# Editing a nanobody against PTS sugar transporter subunit IIA

The target is PTS sugar transporter subunit IIA from Bacillota.

Target sequence: IAIVVPFVLTVMFGKKRLAPEDLYRKDIYREENPENEIDGELAVEGGLDFVAPMTGRVLDLSDVEDKVFSDRLMGDGFAIELTESDVVSPVDGIVAMTYPSKHAFGLRADSGEEILIHIGMDTVELDGKGFESFVEANQRVKKGDLLCKVDLDYVKNQGKSLVSPVIFTSGEKVKLLNKETVKENEKIIEVEG

Starting nanobody, numbered sequentially along the chain: QVQLVESGGGLVQPGGSLRLSCAASRSLSSFMAMGWYRQAPGKERESVASHRSSGIIDYADSVKGRFTISRDNAKNTVYLQMNSLKPEDTAVYYCTTVDRETIKQSWGQGTQVTVSS

Predicted structure:
Amino acid sequence: IAIVVPFVLTVMFGKKRLAPEDLYRKDIYREENPENEIDGELAVEGGLDFVAPMTGRVLDLSDVEDKVFSDRLMGDGFAIELTESDVVSPVDGIVAMTYPSKHAFGLRADSGEEILIHIGMDTVELDGKGFESFVEANQRVKKGDLLCKVDLDYVKNQGKSLVSPVIFTSGEKVKLLNKETVKENEKIIEVEG
Amino acid sequence: QVQLVESGGGLVQPGGSLRLSCAASRSLSSFMAMGWYRQAPGKERESVASHRSSGIIDYADSVKGRFTISRDNAKNTVYLQMNSLKPEDTAVYYCTTVDRETIKQSWGQGTQVTVSS
């Protein structure tokens, strides 16, 4: 019966008249990540306390060769070309996901951010060889806790890059501090909401 | 391995609309991300729209306000509603997904969209 009137469809989003799909999309996808919405009030007090999870050369995400990461298909972030074997938790939180190939770790920070650490490129193809995990899914971790040790020579000998994206899958925008290299546990980013 | 089947392409006049569909062979909850890329003749494939499992949606600047990505979890289908089409939108459009478990990207076969007077 009722045709959706233009006034209702366009006014709800402020100073512009929005098409129906824009209105519907904003209502459905407006920071609908529960963790992000909670961050608005409950997480702001402490903010994100984030340290580099790896030691190595810092790259802007747009310089990563794999377009899944460089196009930010999975979110904003950065990359580190790993030069030392240890990969540590960048946050206090929970290991939300581990992978059978041990090449990646999903974390949920106590402040609400969700972070994917993907070690190397195409390293899922190594079927866990060259990786030793020290954590399990649902395990609580503190900033600096060891997640994984990587056999750097093995990975390189298999022809895989050690460029390792770190992605905020919960939608936060990040700004790299002006560093060419970083050691694990050093400051590396400012996180913007 | 996941299969992605696009449909809904075709020939349309400038200013027209099309809705592309991408049926996935698995639940959409099994993906970290899904989206649409396009490749025009002589150009590299470029991102058009993406929908992350978190609910975050991004669009290329050239399509903002005209294209809308959406999904229907019950049908394992991702859509791209394309309005106000321009000749510059002529391309093969590809559906893509990123597997939650392996973090590998998969592609559909593509569907041709031609916008011409």

All structures and effects on binding here are computed rather than measured, so they may be mistaken.

## The CDR2 loop

Q: In the starting design, our baseline, the binder's Ser54 hydrogen-bonds to the backbone of the target's Thr169. What happens with the edit Ser54 to Ile?

A: The design ranks about level, and the baseline stays. Isoleucine's side chain cannot form that bond and rests against the target's Ser170 instead. As the binder moves, its Ile103 gains the target's Phe69 and its Lys104 loses the target's Val124. Gains and losses may simply cancel.

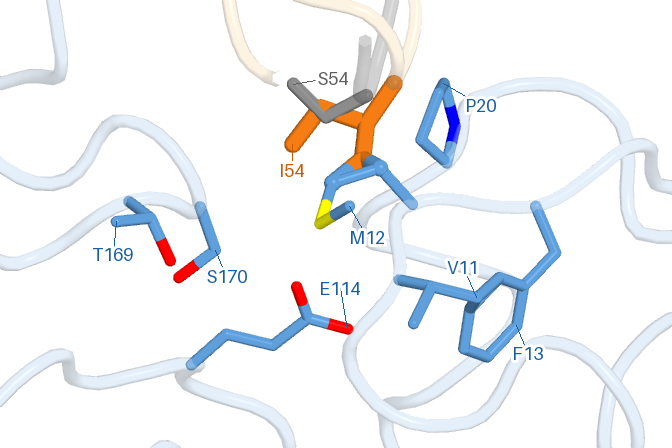
Ser54 to Ile near the target's Thr169 and Ser170, with the old side chain in gray, the new one in orange and target residues in blue. These views use one predicted model apiece and draw its polar contacts as dashes; the text follows the consensus of the predictions, so the two can differ.

Q: What if that same partner of the target's Thr169 stays polar, with Ser54 to Asn?

A: Predicted affinity is higher, and this design becomes the baseline. Asn54 bonds to the same backbone from a slightly different binder position. Its longer amide side chain may reach more comfortably, but the contacts alone do not explain the gain.

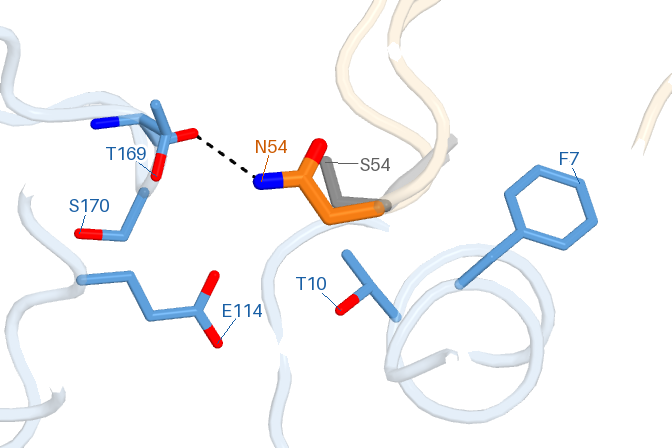
Ser54 to Asn, with the target's Glu114, Thr169 and Ser170.

## The CDR3 loop

Q: The binder's Ile103 lies against the target's Tyr99, Leu116 and His118, and its Gln105 against the target's Val68. How does Ile103 to Trp fare together with Gln105 to Glu?

A: The modelled interface deteriorates sharply, and both edits are dropped. No reliable binding arrangement emerges. Tryptophan may be too bulky for the site, or glutamate may bring an unwelcome charge beside a nonpolar residue. This design cannot separate the two.

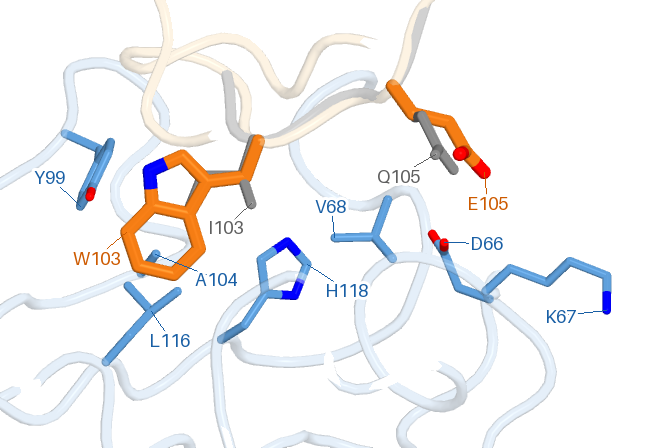
Ile103 to Trp and Gln105 to Glu, overlaid on the baseline pose near the target's Val68, Tyr99, Leu116 and His118.

Q: The binder's Lys104 touches the target's Val124 and forms a salt bridge with its Glu125. What does Lys104 to Arg do?

A: Predicted affinity is essentially unchanged, so lysine stays. Arginine keeps both interactions and also leans against Glu125. Either positive side chain seems able to serve this acidic partner.

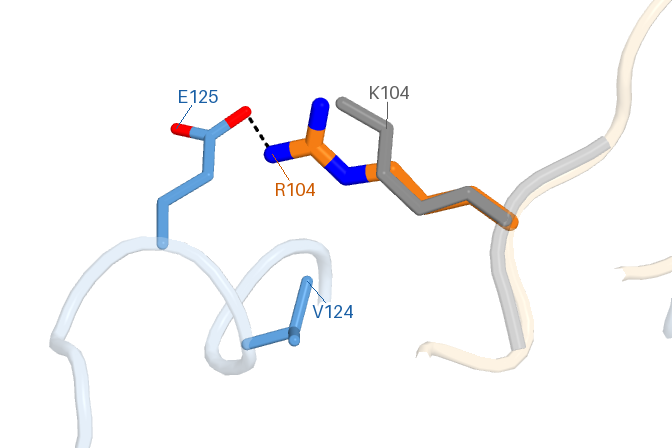
Lys104 to Arg beside the target's Val124 and Glu125.

Q: The binder's Arg100 only grazes the target's Val4, Val5, Met97 and Tyr99. How does Arg100 to Leu compare?

A: It ranks alongside the baseline and is not kept. Leucine settles against the target's Met97, a reasonable nonpolar pairing, but this position appears too peripheral for it to matter.

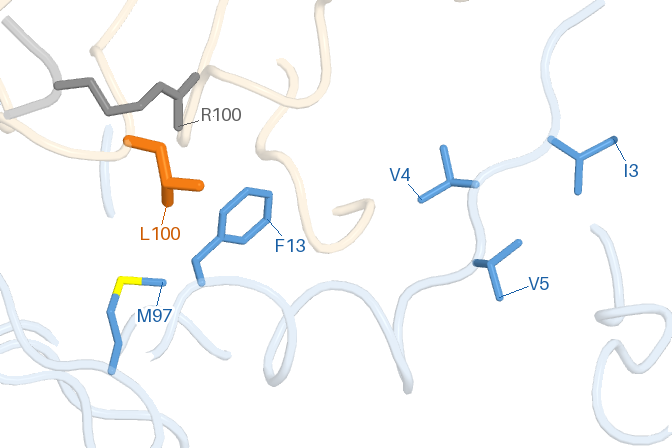
Arg100 to Leu, with the target's Val4, Val5 and Met97.

Q: The binder's Val98 sits against a hydrophobic patch made of the target's Val68, Leu73 and Met74. What follows from Val98 to Ala?

A: Predicted affinity is lower, and valine remains. Alanine hardly reaches the patch, and the binder's Arg52 loses a hydrogen bond to the backbone of the target's Met74. A lone methyl group probably leaves the space underfilled.

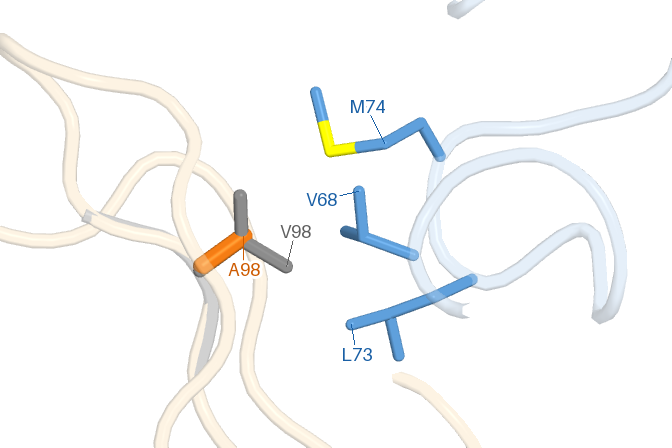
Val98 to Ala facing the target's Val68, Leu73 and Met74.

## CDR1 and the loops around it

Q: The binder's Ala33, in CDR1, touches the target's Leu73 in that same patch. What about Ala33 to Val?

A: The modelled interface improves, giving a new baseline. Val33 still meets Leu73, as the binder's framework Tyr37 now does too, and the binder's Ile103 gains the target's Met74. Meanwhile, the binder's Val98 lets go of Leu73 and Met74. The extra methyl groups likely let the binder settle more snugly around this target loop.

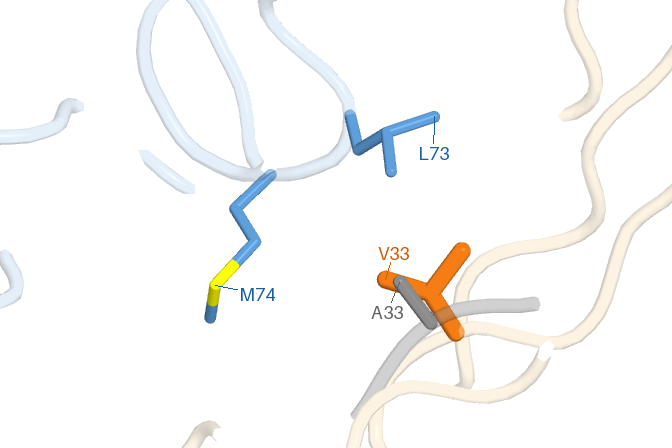
Ala33 to Val beside the target's Leu73 and Met74.

Q: The binder's Ile56, in CDR2, rests on the target's Ser170, while its Lys104 still engages the target's Val124 and Glu125. What comes of pairing Ile56 to Phe with Lys104 to Arg?

A: The design ranks lower, and neither edit is carried forward. Phe56 lies against the target's Gly171, and Arg104 leaves Val124 while bridging to the target's Asp122 and Glu125. The binder's Asn54 gains a hydrogen bond to the target's Glu114, but its Ile103 loses the target's Phe69. The ring may seat the binder less well, though this pair alone cannot establish that.

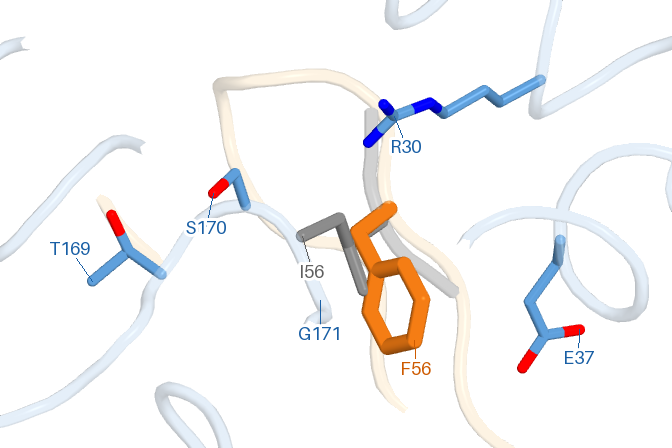
Ile56 to Phe, with the target's Thr169, Ser170 and Gly171.

Q: Starting from the same contacts with the target's Val124 and Glu125, what does Lys104 to Arg do alone on this baseline?

A: The ranking hardly moves, and the baseline stands. Arginine bridges to the target's Asp122 and Glu125 and keeps touching Val124. Since this edit costs nothing alone, the previous loss probably comes from Phe56 or from the combination.

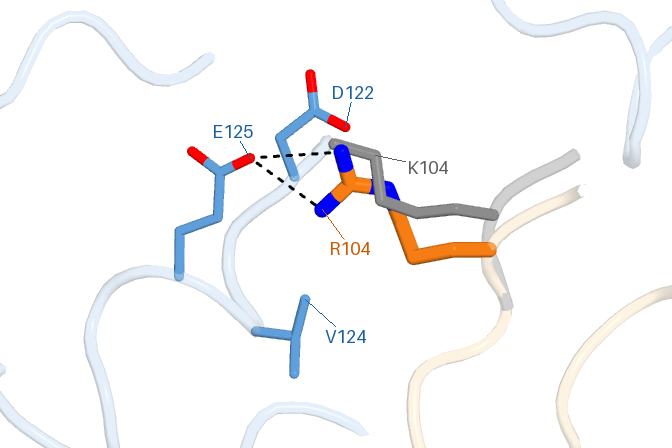
Lys104 to Arg among the target's Asp122, Val124 and Glu125.

Q: The binder's Met32, in CDR1, contacts the target's Met74, and its Gln105 contacts the target's Val68. What happens when Met32 to Leu is combined with Gln105 to Leu?

A: Predicted affinity is much higher, and both edits enter the baseline. Leu32 stays on Met74, while Leu105 lies against the target's Lys67, as does the binder's framework Trp107. The binder's Tyr37 adds packing against the target's Asp71, and its Arg52 gains a hydrogen bond to the backbone of the target's Thr169. The binder's Ile103 gives up Met74.

Leucine is less flexible than methionine, and it can pack along the hydrocarbon stretch of a lysine side chain. Either property could help, but neither edit is tested alone, so the credit belongs to the pair.

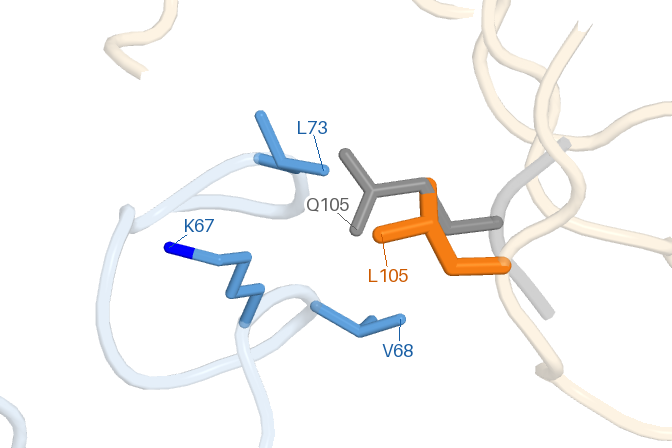
Gln105 to Leu, with the target's Lys67, Val68 and Leu73.

## Where CDR2 and CDR3 meet the target

Q: The binder's Arg100 now just brushes the target's Met97 and Tyr99. What is the effect of Arg100 to Ala?

A: The modelled interface is about as good as before, and the edit is not adopted. Alanine only skims Tyr99, and the binder's Arg52 loses its bond to the target's Thr169 without evident cost. With arginine, leucine and alanine performing alike, this side chain seems to contribute little.

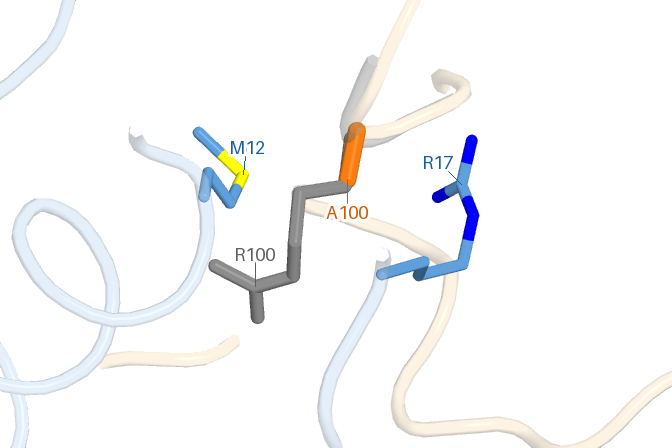
Arg100 to Ala, with the target's Met12 and Arg17.

Q: The binder's Arg52 lies against the target's Met74 and hydrogen-bonds to the backbones of both Met74 and Thr169. Where does Arg52 to Val rank?

A: It ranks lower, so arginine is retained. Valine makes only a glancing contact with the target's Leu73. Arginine offers a long stem for packing and a tip that donates hydrogen bonds, and losing both probably explains the drop.

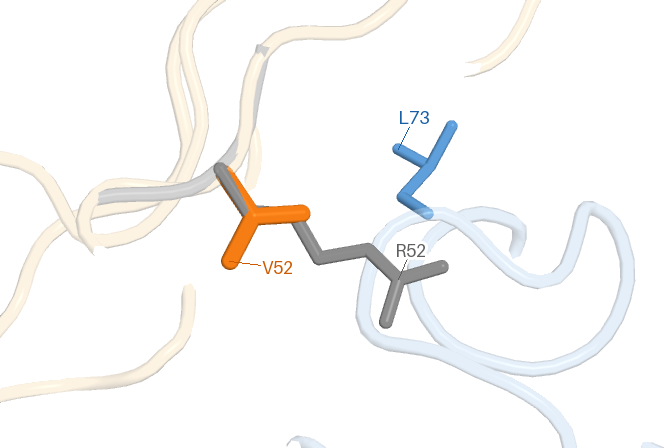
Arg52 to Val near the target's Leu73.

Q: The binder's Ile56 still rests on the target's Ser170. What happens with Ile56 to Val, a side chain one carbon smaller?

A: The modelled interface deteriorates, and isoleucine stays. Valine scarcely reaches the target's Thr169 and Ser170. Together with the phenylalanine design, this suggests a fit that depends on both reach and shape.

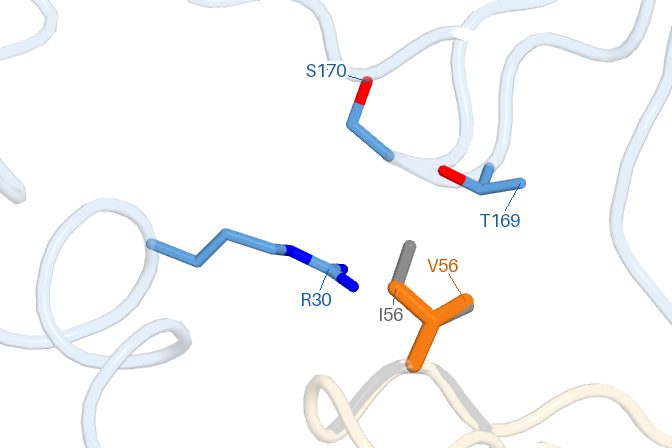
Ile56 to Val near the target's Thr169 and Ser170.

Q: On this baseline, the binder's Lys104 both leans on the target's Glu125 and forms a salt bridge with it. How does Lys104 to Arg fare here?

A: Predicted affinity holds steady, and lysine is kept. Arginine again reaches the target's Asp122 as well as Glu125, but no longer packs against Glu125. An added salt bridge need not pay, perhaps because the charges must give up contact with water to form it.

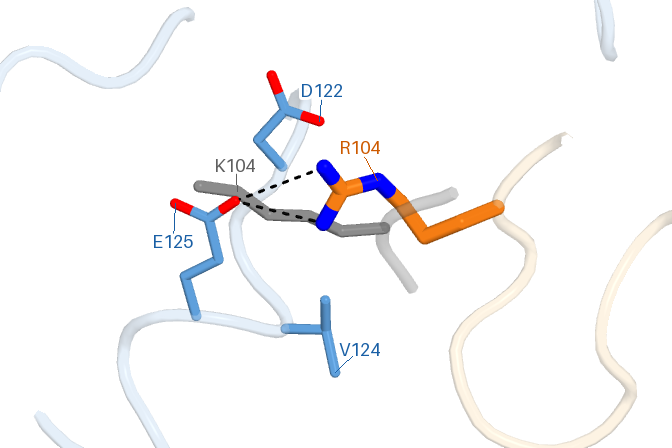
Lys104 to Arg, with the target's Asp122, Val124 and Glu125.

Q: The binder's Ile57, in CDR2, has no consistent contact with the target. What does Ile57 to Gln bring?

A: The two designs rank about the same, and the baseline is unchanged. Glutamine finds no lasting partner either, so polarity here probably matters little to the interface.

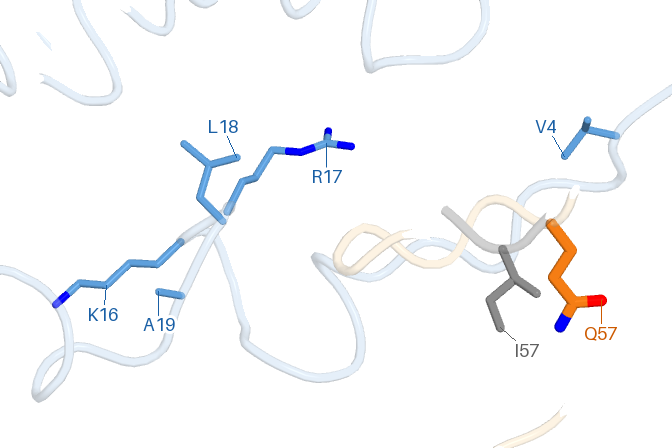
Ile57 to Gln, with the target's Lys16, Arg17 and Ala19.

Q: The binder's Val98 now packs against the target's Val68. What happens with Val98 to Trp?

A: Predicted affinity is far lower, and the edit is discarded. The binder no longer takes up a dependable position on the target. The large indole ring probably cannot fit here. Since alanine also ranks lower, this site seems to need a side chain of intermediate size.

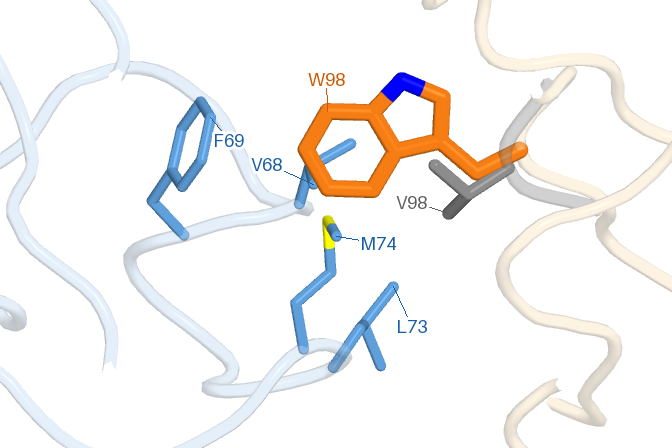
Val98 to Trp, overlaid on the baseline pose near the target's Val68, Phe69, Leu73 and Met74.

## The whole interface

The best design carries Met32 to Leu, Ala33 to Val, Ser54 to Asn and Gln105 to Leu. It ranks far higher than the starting nanobody, and its interface is predicted with confidence.

Final sequence: QVQLVESGGGLVQPGGSLRLSCAASRSLSSFLVMGWYRQAPGKERESVASHRSNGIIDYADSVKGRFTISRDNAKNTVYLQMNSLKPEDTAVYYCTTVDRETIKLSWGQGTQVTVSS

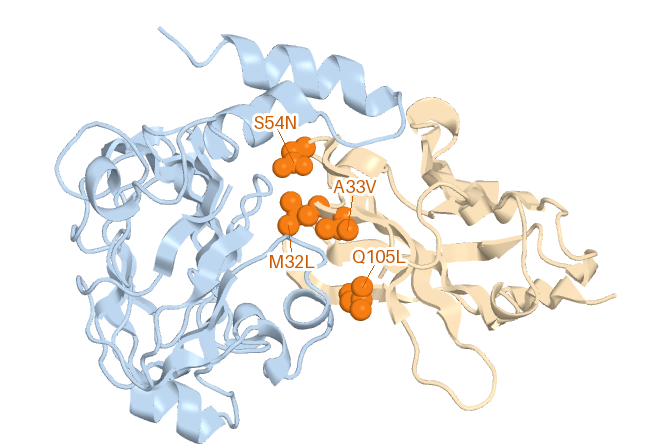
The final complex, with the target in pale blue, the binder in pale orange and the side chains that differ from the start as orange spheres.

What does this target want from a binder? The predictions favor compact aliphatic side chains over the target's Lys67, Val68, Leu73 and Met74. The binder supplies Val33 and Val98, along with Leu32 and Leu105, which are supported only as a pair. Its framework Tyr37 and Trp107 extend this surface, with Tyr37 hydrogen-bonding to the target's Asp71. The binder's Ile103 covers the target's Phe69, Tyr99, Leu116 and His118.

In CDR2, the predictions favor Arg52 and Asn54 for bonding to the target's backbone at Met74 and Thr169, and Ile56 for reaching the target's Ser170. Lysine and arginine do equally well at binder position 104, opposite the target's Glu125, while binder positions 57 and 100 tolerate the edits tried.

The predictions argue against shrinking the binder's Arg52, Ile56 or Val98, and strongly against tryptophan at binder position 98. The binder's Phe56, and its Trp103 with Glu105, also warrant caution, although each appears only in a double edit.